A binder for this site had to cover a mostly nonpolar patch while also meeting the hydroxyls, histidine and charged groups scattered through and around it. The target was a thiamine pyrophosphate enzyme N-terminal TPP-binding domain-containing protein from Thermoplasmatales, and the starting design was a 69-residue minibinder that presented two helices to it. Every structure and verdict here came from a prediction model, and none from a laboratory measurement.

Target: MVSYTKKILEFLKSSGINDIFMVSGTDYASFIEEYSKGGDFPNIIVIPHEITAVSAALGYSMSSKIGVAFIHTTPGTANSIGIIMNAYSARRPLLIIAGRSPNTLKGDASRNLRIHWGQEAKDQGEMVRQWVKFEFEIRDRSQVIQTLKRAIRIAEEEPAGPVYISIPREITIDEAL

Starting binder: SKRLKRILKDFEKEKNELIKEMYSVLKQMKKNKGKNSEAYKGIKAVFKGEIKEMYEMMKDFKKMVKKLS

Structure prediction before any mutation:
Amino acid sequence: MVSYTKKILEFLKSSGINDIFMVSGTDYASFIEEYSKGGDFPNIIVIPHEITAVSAALGYSMSSKIGVAFIHTTPGTANSIGIIMNAYSARRPLLIIAGRSPNTLKGDASRNLRIHWGQEAKDQGEMVRQWVKFEFEIRDRSQVIQTLKRAIRIAEEEPAGPVYISIPREITIDEAL
Amino acid sequence: SKRLKRILKDFEKEKNELIKEMYSVLKQMKKNKGKNSEAYKGIKAVFKGEIKEMYEMMKDFKKMVKKLS
């Protein structure tokens, strides 16, 4: 079975993306594992902190090629929001792929009472929605490639700008493990 | 207070680690793309601006700690 992580890396490369900036840690272990096996993938530059990864992607976009950063969840996104705002104002094509916590579990009464407000208040996309051209929360793995294809096109269409896609960990980790 | 001065030292350590990280990324990009590449130049320009902002923020934080001490 081909891992879905491999499909994502191959898709990015086939889209003309030759370099990606990826935060270190276990969130993207499946991507690093597939990368280590070799293949037609973007070069992965592993970076400890989101600020550095997103800033590198922004700087990379100065080459007229889309900058791509993979970050963890965005609880400390104040610095990332500022960098995303800079990309928006400077009209630079930037693709931010973020992991996120699993979706809210069904059947829990206390969680059900909080879903309509709590999930939206905890939605990472809400924090950046004003400063991106396109924002999407992946809910099913069948959506990933289609959404990334659309996101790249939107990021590059004039006026260029940032796009933000979140992928729940159960989708990427479940496929790769 | 001593607690505030400890926080300041920890924050400065984190700033220095981020700056070191940015230089490591630049070194890797220089090796991969060359120092004359637009990718390297773009990353360097963004990092330079952010390093300047970090130093300015650290300066302001030091002033705040001094006033509260």
């Amino acid at each position: 079975m081909v891992s879905y992580t491999k499909k994502i890396l191959e898709f990015l490369k086939s889209s003309g993306i030759n370099d990606i900036f990826m935060v270190s840690g276990t969130d993207y272990a499946s991507f690093i594992e597939e990368y280590s096996k070799g293949g037609d993938f973007p070069n992965i530059i592993v970076i400890p902190h989101e600020i550095t990864a997103v800033s590198a992607a922004l700087g990379y976009s100065m080459s007229s090629k889309i900058g791509v950063a993979f970050i963890h969840t965005t609880p400390g996104t104040a610095n990332s929001i500022g960098i995303i705002m800079n990309a928006y104002s400077a009209r630079r094509p930037l693709l931010i792929i973020a992991g996120r916590s699993p979706n809210t579990l069904k059947g829990d009464a206390s969680r059900n009472l909080r879903i309509h407000w709590g999930q939206e208040a905890k939605d990472q996309g809400e924090m950046v929605r004003q400063w991106v051209k396109f924002e999407f929360e992946i809910r099913d793995r069948s959506q990933v490639i289609q959404t990334l294809k659309r996101a790249i096109r939107i990021a590059e269409e004039e006026p260029a700008g940032p796009v933000y896609i979140s992928i729940p960990r159960e989708i990427t980790i479940d496929e790769a493990l | 207070s001593k607690r505030l001065k400890r926080i300041l030292k920890d924050f400065e350590k984190e700033k220095n680690e981020l700056i070191k990280e940015m230089y490591s990324v630049l070194k890797q990009m220089k090796k991969n793309k060359g120092k004359n590449s637009e990718a390297y130049k773009g990353i360097k320009a963004v990092f330079k601006g952010e390093i300047k902002e970090m130093y300015e923020m650290m300066k302001d934080f030091k002033k705040m700690v001094k006033k509260l001490s």

In each round, a script made several swaps in the running best, which was replaced only if the variant outranked it.

Round 1 tried p.Glu21Leu+p.Ala39Met+p.Phe47Gln+p.Glu50Asp, and predicted affinity decreased sharply. The variant could not be placed reliably. Originally, Glu21 on the binder's first helix had hydrogen-bonded to target His49 and Thr52, while Phe47 on its second had covered target Thr52, Ser55 and Ala56. Leucine cannot make those side-chain bonds and glutamine offers less nonpolar surface, so either loss may have mattered.

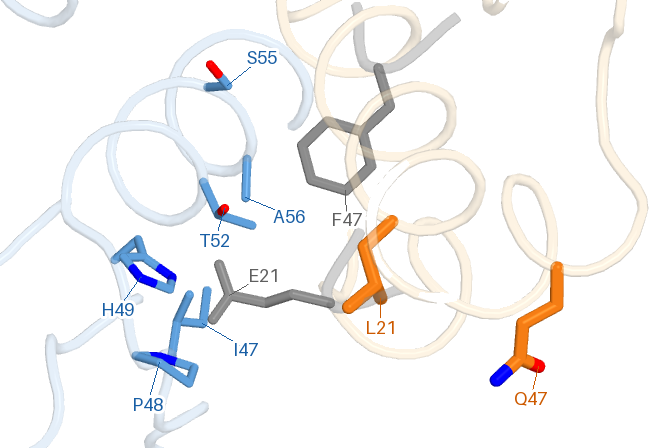
p.Glu21Leu and p.Phe47Gln, overlaid on the earlier pose, with old side chains gray, new ones orange and target residues, including His49, Thr52 and Ala56, blue. Throughout, dashed lines are the polar contacts of just the one model drawn; the text follows the consensus of the predictions, so the two can differ.

Round 2, p.Leu18Phe+p.Glu38Ala+p.Phe47Met, gave a much poorer predicted binder. The binder's Phe18 still met target His49, and its Ala38 gained a backbone hydrogen bond to target Ser63. However, Met47 reached only Ala56 of the three target residues that phenylalanine had covered, and binder Glu50 lost its bond to target Ser55. A flexible chain was probably an inadequate substitute for a broad ring.

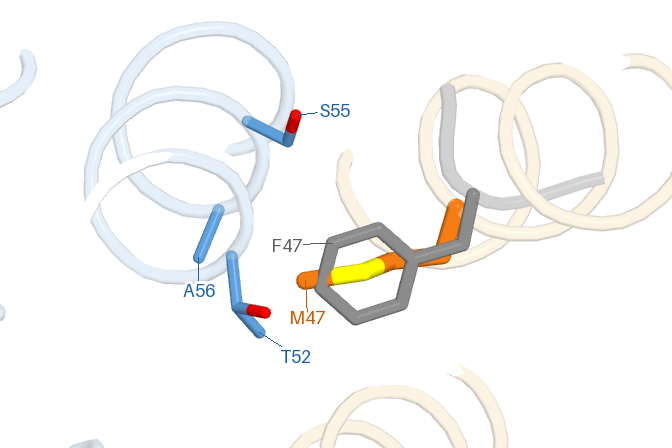
p.Phe47Met beside target Thr52, Ser55 and Ala56.

In round 3, p.Met22Leu+p.Ala39Val+p.Gly42Ala was expected to hurt badly. No dependable complex emerged. Binder Gly42 had lain just against target Gly59 and Met62, where even an added methyl group might crowd the two helices, although the other swaps could also have been responsible.

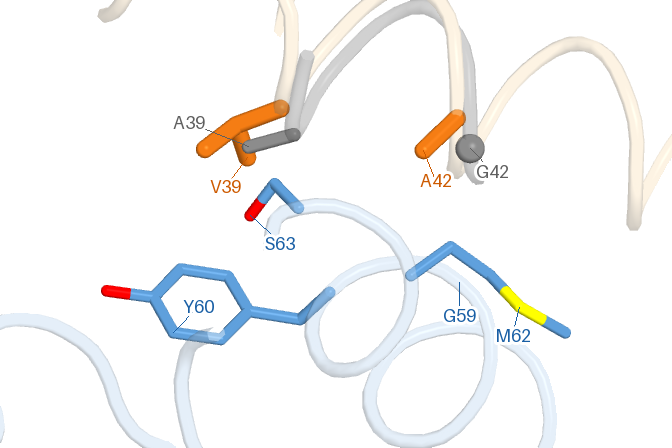
p.Ala39Val and p.Gly42Ala near target Gly59, Tyr60, Met62 and Ser63.

Round 4 combined p.Leu18Phe+p.Ile43Phe+p.Phe47Gln and was far inferior by the score. The binder shifted: its Phe18 moved from target His49 to Thr52 and Ser55, and its Gln47 only grazed the surface. Binder Phe43 kept isoleucine's contacts with target Phe21, Ala56, Gly59 and Tyr60, but binder Glu21 lost its bond to the target His49 backbone. New contacts elsewhere apparently did not compensate.

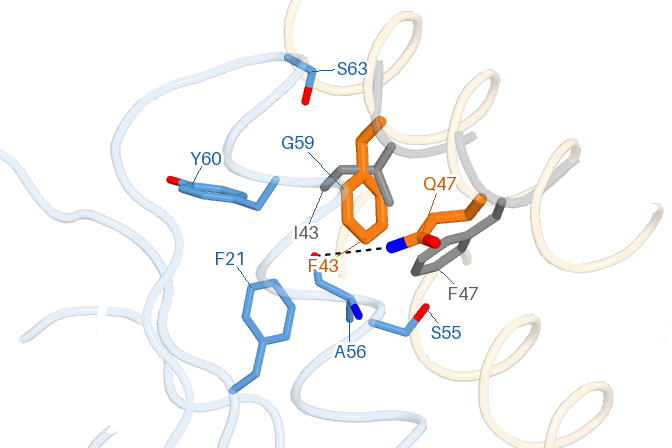
p.Ile43Phe and p.Phe47Gln near target Phe21, Ala56 and Tyr60, with the old binder overlaid on the new pose.

With p.Leu18Gln+p.Val25Ser+p.Val46Tyr, the round 5 variant was predicted to bind far more weakly. Its placement was uncertain. Two nonpolar binder residues, which had touched target His49 and Ile47, became polar. Meanwhile, tyrosine may have been too bulky for the space valine had occupied against target Ser55, Leu58, Gly59 and Met62.

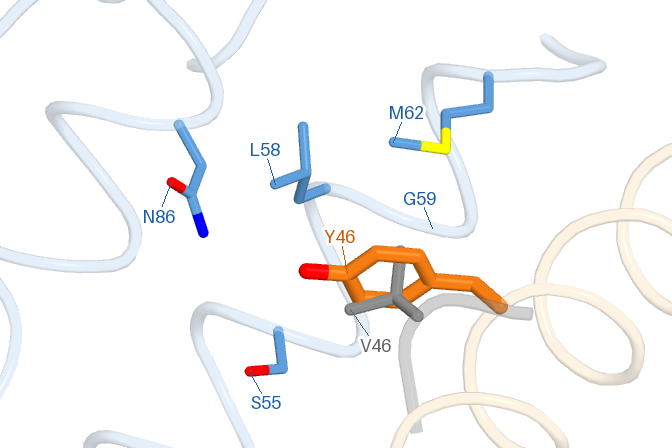
p.Val46Tyr beside target Ser55, Leu58, Gly59 and Met62.

Round 6 introduced p.Gln28Arg+p.Gly42Leu+p.Ile43Phe, with a large decrease in predicted affinity. The model found no convincing arrangement. Binder positions 42 and 43 both faced target Gly59, and enlarging them together plausibly obstructed the close approach that a glycine surface allows.

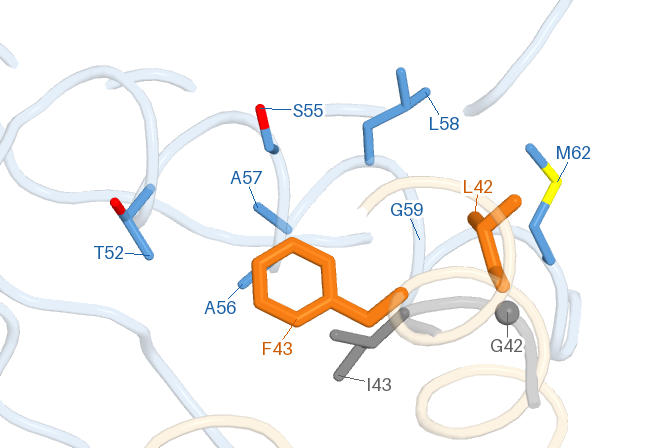
p.Ile43Phe and p.Gly42Leu, overlaid on the earlier pose, near target Ala56, Gly59 and Met62.

The round 7 pair, p.Phe47Trp+p.Glu50Asp, was far inferior by the score. Without a trustworthy pose, the cause could only be inferred. Tryptophan might have overfilled the space beside target Thr52 and Ala56, and the shorter aspartate might have missed target Ser55, to which binder Glu50 had bonded.

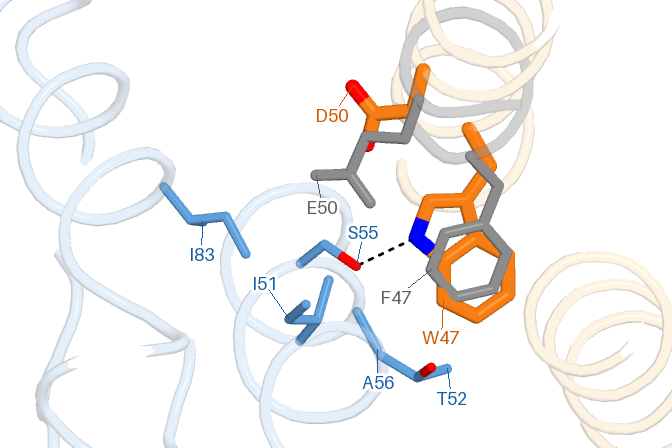
p.Phe47Trp and p.Glu50Asp near target Ile51, Thr52, Ser55 and Ala56.

Round 8, p.Glu21Leu+p.Asn32Asp, also produced a much poorer predicted binder. It could not be positioned with confidence. Binder Asn32 had only skimmed target Asn43, so losing the glutamate's hydrogen bonds seemed the likelier cause, though the new charge at position 32 could not be excluded.

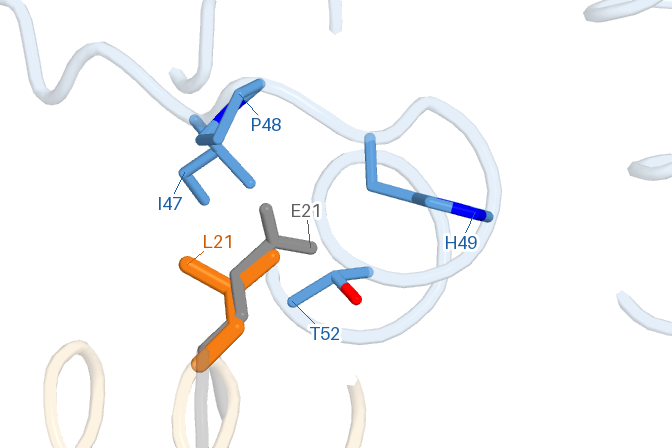
p.Glu21Leu beside target Ile47, Pro48, His49 and Thr52.

In round 9, p.Ala39Ile+p.Val46Ala+p.Glu50Arg+p.Met64Glu increased predicted affinity. Binder Ile39 kept the contact with target Tyr60 and extended to Lys65. Binder Arg50 gave up the bond to target Ser55 and lay against Ile51, presumably using its long aliphatic stem. The binder's Ala46 made less contact than valine had, its Met29 left target Tyr60, and its Glu64 stayed outside the interface. Better coverage at the edges may have outweighed the losses, but no swap could be credited alone. All four entered the running best.

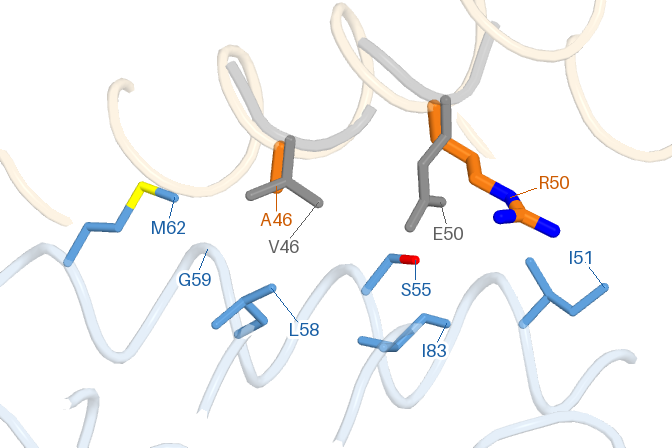
p.Val46Ala and p.Glu50Arg near target Ile51, Ser55, Gly59 and Ile83.

Round 10 tested p.Leu18Ile+p.Gln28Leu+p.Asn32Gln, and the variant was predicted to bind more tightly. Along the binder's first helix, Ile18 added target Ile51 to its His49 contact, Leu28 settled against target Ile45, and the longer Gln32 reached a hydrogen bond with target Asn43. Binder Met22 also engaged target Thr52. Matching nonpolar groups to isoleucines and an amide to an amide offered a reasonable explanation, and this became the running best.

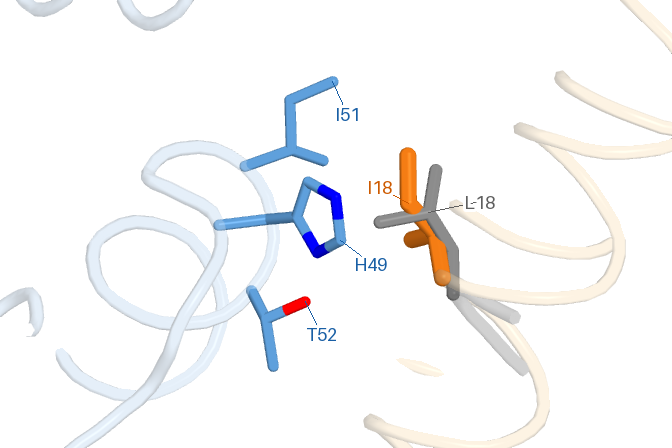
p.Leu18Ile beside target His49, Ile51 and Thr52.

For round 11, p.Glu21Arg+p.Gln32Ile+p.Ala45Ile was expected to hurt considerably. Binder Arg21 retained only target Pro48, losing all of glutamate's hydrogen bonds, and binder Ile32 could not bond to target Asn43. The binder's Ile45 gained contact with target Met62, but its Ile18 left target Ile51. Extra nonpolar surface seemed a poor exchange for well-placed polar partners.

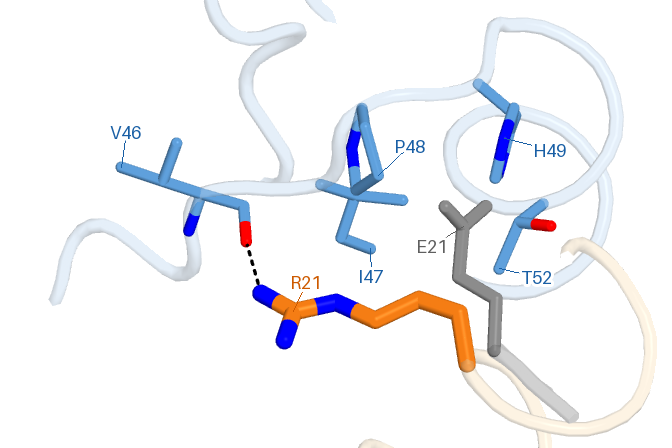
p.Glu21Arg near target Ile47, Pro48, His49 and Thr52.

Round 12, p.Glu17Tyr+p.Glu21Ile+p.Ile39Leu+p.Glu53Ser, was inferior by the score. Binder Ile21 still touched target Pro48, His49 and Thr52, but without hydrogen bonds. The binder's new Tyr17 leaned on target His49, perhaps softening that loss. Its Leu39 traded target Lys65 for Ser63, while its Leu28 and Ile43 lost target Ile45 and Tyr60, respectively.

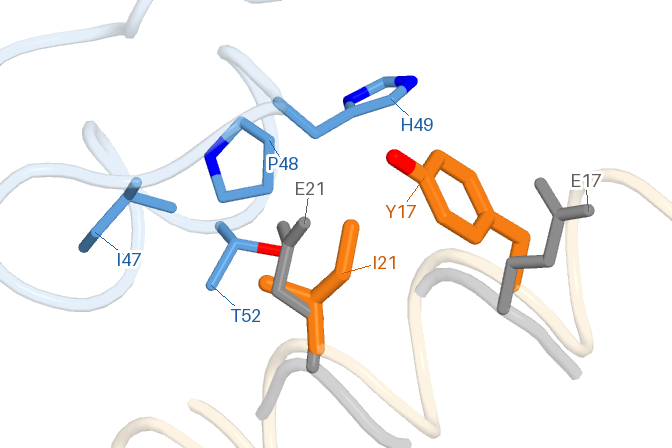
p.Glu21Ile and p.Glu17Tyr near target Pro48, His49 and Thr52.

Round 13 brought p.Leu28Trp+p.Glu38Tyr+p.Phe47Trp, and predicted affinity decreased steeply. No credible pose was obtained. Large rings had replaced the binder residues facing target Ile45, Ser63 and Ala56, so crowding was plausible. Tryptophan at position 47 was again suspect, though not tested alone.

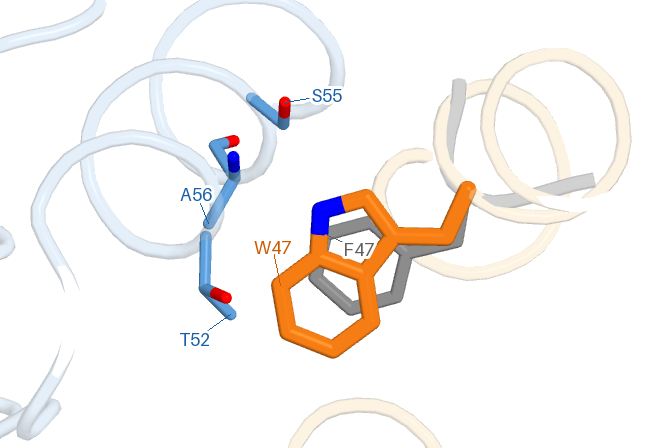
p.Phe47Trp beside target Thr52, Ser55 and Ala56.

The round 14 variant, p.Glu21Asp+p.Met22Phe+p.Phe47Tyr+p.Arg50Lys, was a poorer predicted binder. Binder Asp21 still bonded to target His49 and Thr52, but missed the His49 backbone and Ile47, as might be expected of a shorter acid. Binder Lys50 kept target Ile51 but lost Ile83. Gains elsewhere did not suffice: binder Phe22 added target Ile51, and binder Tyr47 preserved the ring's contacts while bonding to the target Thr52 backbone.

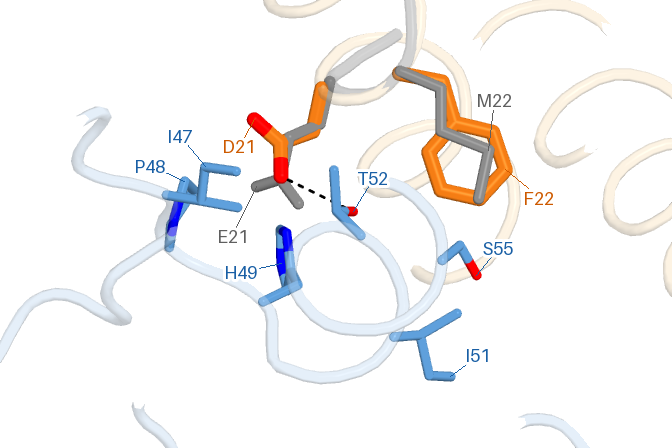
p.Glu21Asp and p.Met22Phe near target His49, Ile51 and Thr52.

In round 15, p.Glu21Asp+p.Glu38Lys+p.Ile39Ala+p.Ile43Val was predicted to bind much more weakly. Binder Asp21 showed the same shortfall as before. In addition, binder Ala39 no longer reached target Lys65, and binder Val43 lost target Phe21 and Gly59. Shortening three interface side chains probably cost more than was recovered by a backbone hydrogen bond between binder Lys38 and target Ser63.

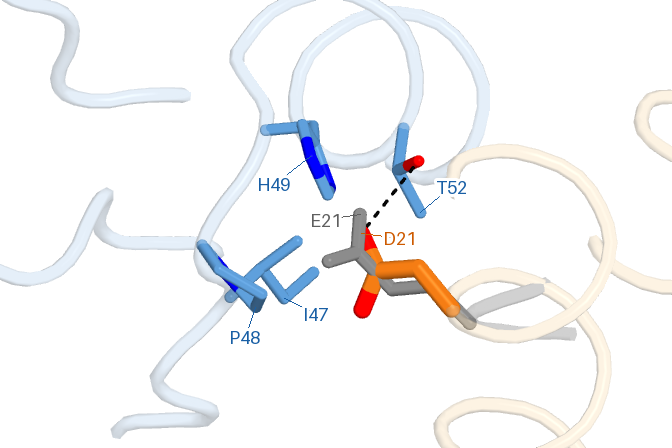
p.Glu21Asp beside target Ile47, Pro48, His49 and Thr52.

Round 16 applied p.Leu28Ile+p.Lys33Tyr+p.Glu38Asp+p.Ala46Thr and left predicted affinity essentially unchanged. Binder Tyr33 replaced a salt bridge to target Asp19 with a hydrogen bond and ring contact, while binder Thr46 fitted against target Ser55, Leu58 and Gly59. The binder's Ile28 and Asp38 kept their predecessors' partners, but its Ile18, Glu21 and Phe47 each lost a contact. Gains and losses seemingly balanced, and the running best stood.

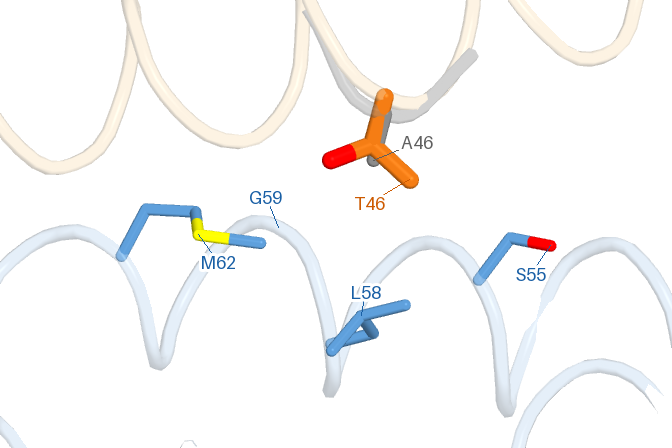
p.Ala46Thr beside target Ser55, Leu58, Gly59 and Met62.

Round 17, p.Glu21Tyr+p.Glu38Tyr+p.Gly42Ala+p.Phe47Trp, was far inferior by the score. The binder's position was left unresolved. This set removed the carboxylate facing target His49 and added bulk along the target helix bearing Ala56 and Gly59, so several explanations were possible.

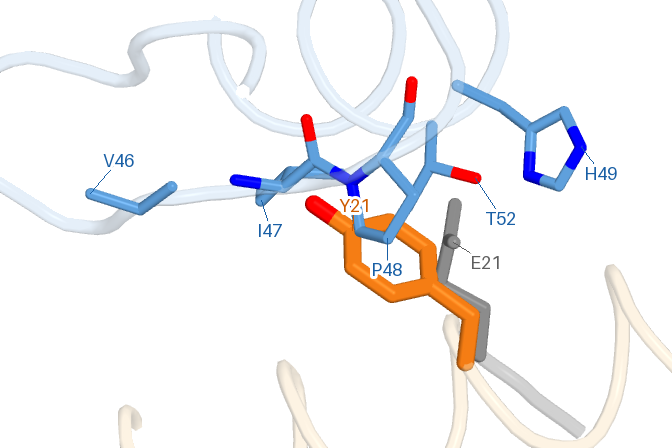
p.Glu21Tyr, overlaid on the earlier pose, near target Pro48, His49 and Thr52.

In round 18, p.Ile7Glu+p.Met57Glu was expected to help. Neither position made lasting contact with the target, before or after. Elsewhere, binder Met22 gained target Ile51 and binder Leu28 lost target Ile45, which did not clearly explain the result. Glutamate may simply have suited these noncontacting helical positions better. Both swaps were kept.

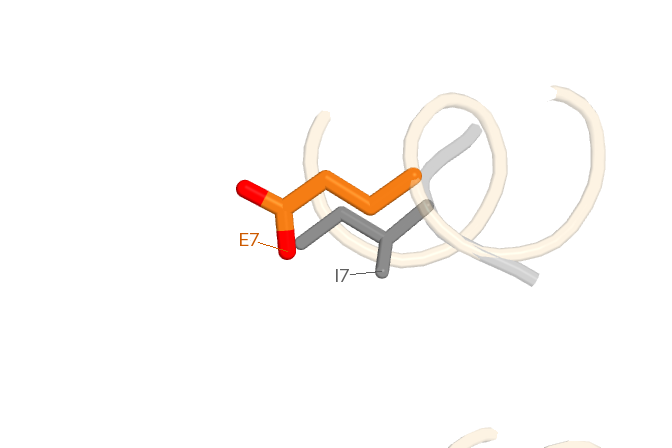
p.Ile7Glu, with no target residue close enough to be drawn.

That variant was the best overall, carrying the swaps of rounds 9, 10 and 18. It was far superior to the start by the score, and its interface was predicted with confidence.

Final binder: SKRLKRELKDFEKEKNEIIKEMYSVLKLMKKQKGKNSEIYKGIKAAFKGRIKEMYEEMKDFKKEVKKLS

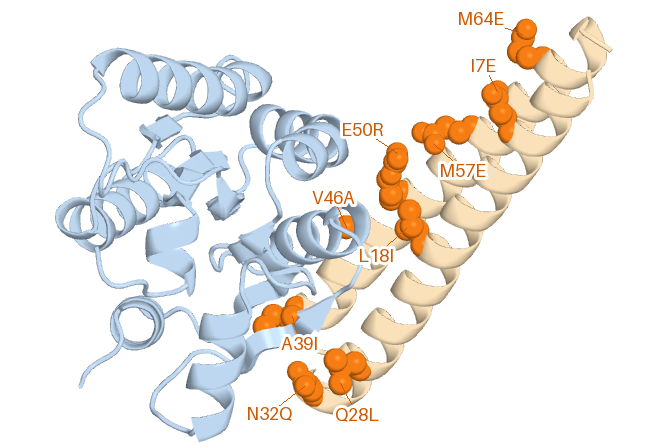
The final complex, with the target pale blue, the binder pale orange and side chains that differ from the start as orange spheres.

The predictions favored a nonpolar center flanked by precisely placed polar groups, although grouped swaps left individual contributions uncertain. On the binder's first helix, they favored glutamate at 21, long enough to bond to the target His49 backbone as well as to the His49 and Thr52 side chains. Around it, binder Ile18, Met22, Val25 and Met29 covered target His49, Ile51, Thr52, Ile47 and Ile45. Binder Gln32 and Lys33 supplied polar partners for target Asn43 and Asp19, with tyrosine at 33 tolerated in one combination.

On the binder's second helix, the predictions favored phenylalanine at 47 over target Thr52, Ser55 and Ala56, isoleucines at 39 and 43 against target Tyr60, and arginine at 50 alongside target Ile51. Binder Glu38 bordered target Ser63. Facing target Gly59, they favored glycine at binder position 42 and a small residue at 46, while glutamates were accepted at the noncontacting positions 7, 57 and 64.

What they disfavored was replacing binder Glu21, Ile43 or Phe47, or enlarging binder Gly42: every variant that did so was a poorer predicted binder, even when it gained contacts elsewhere.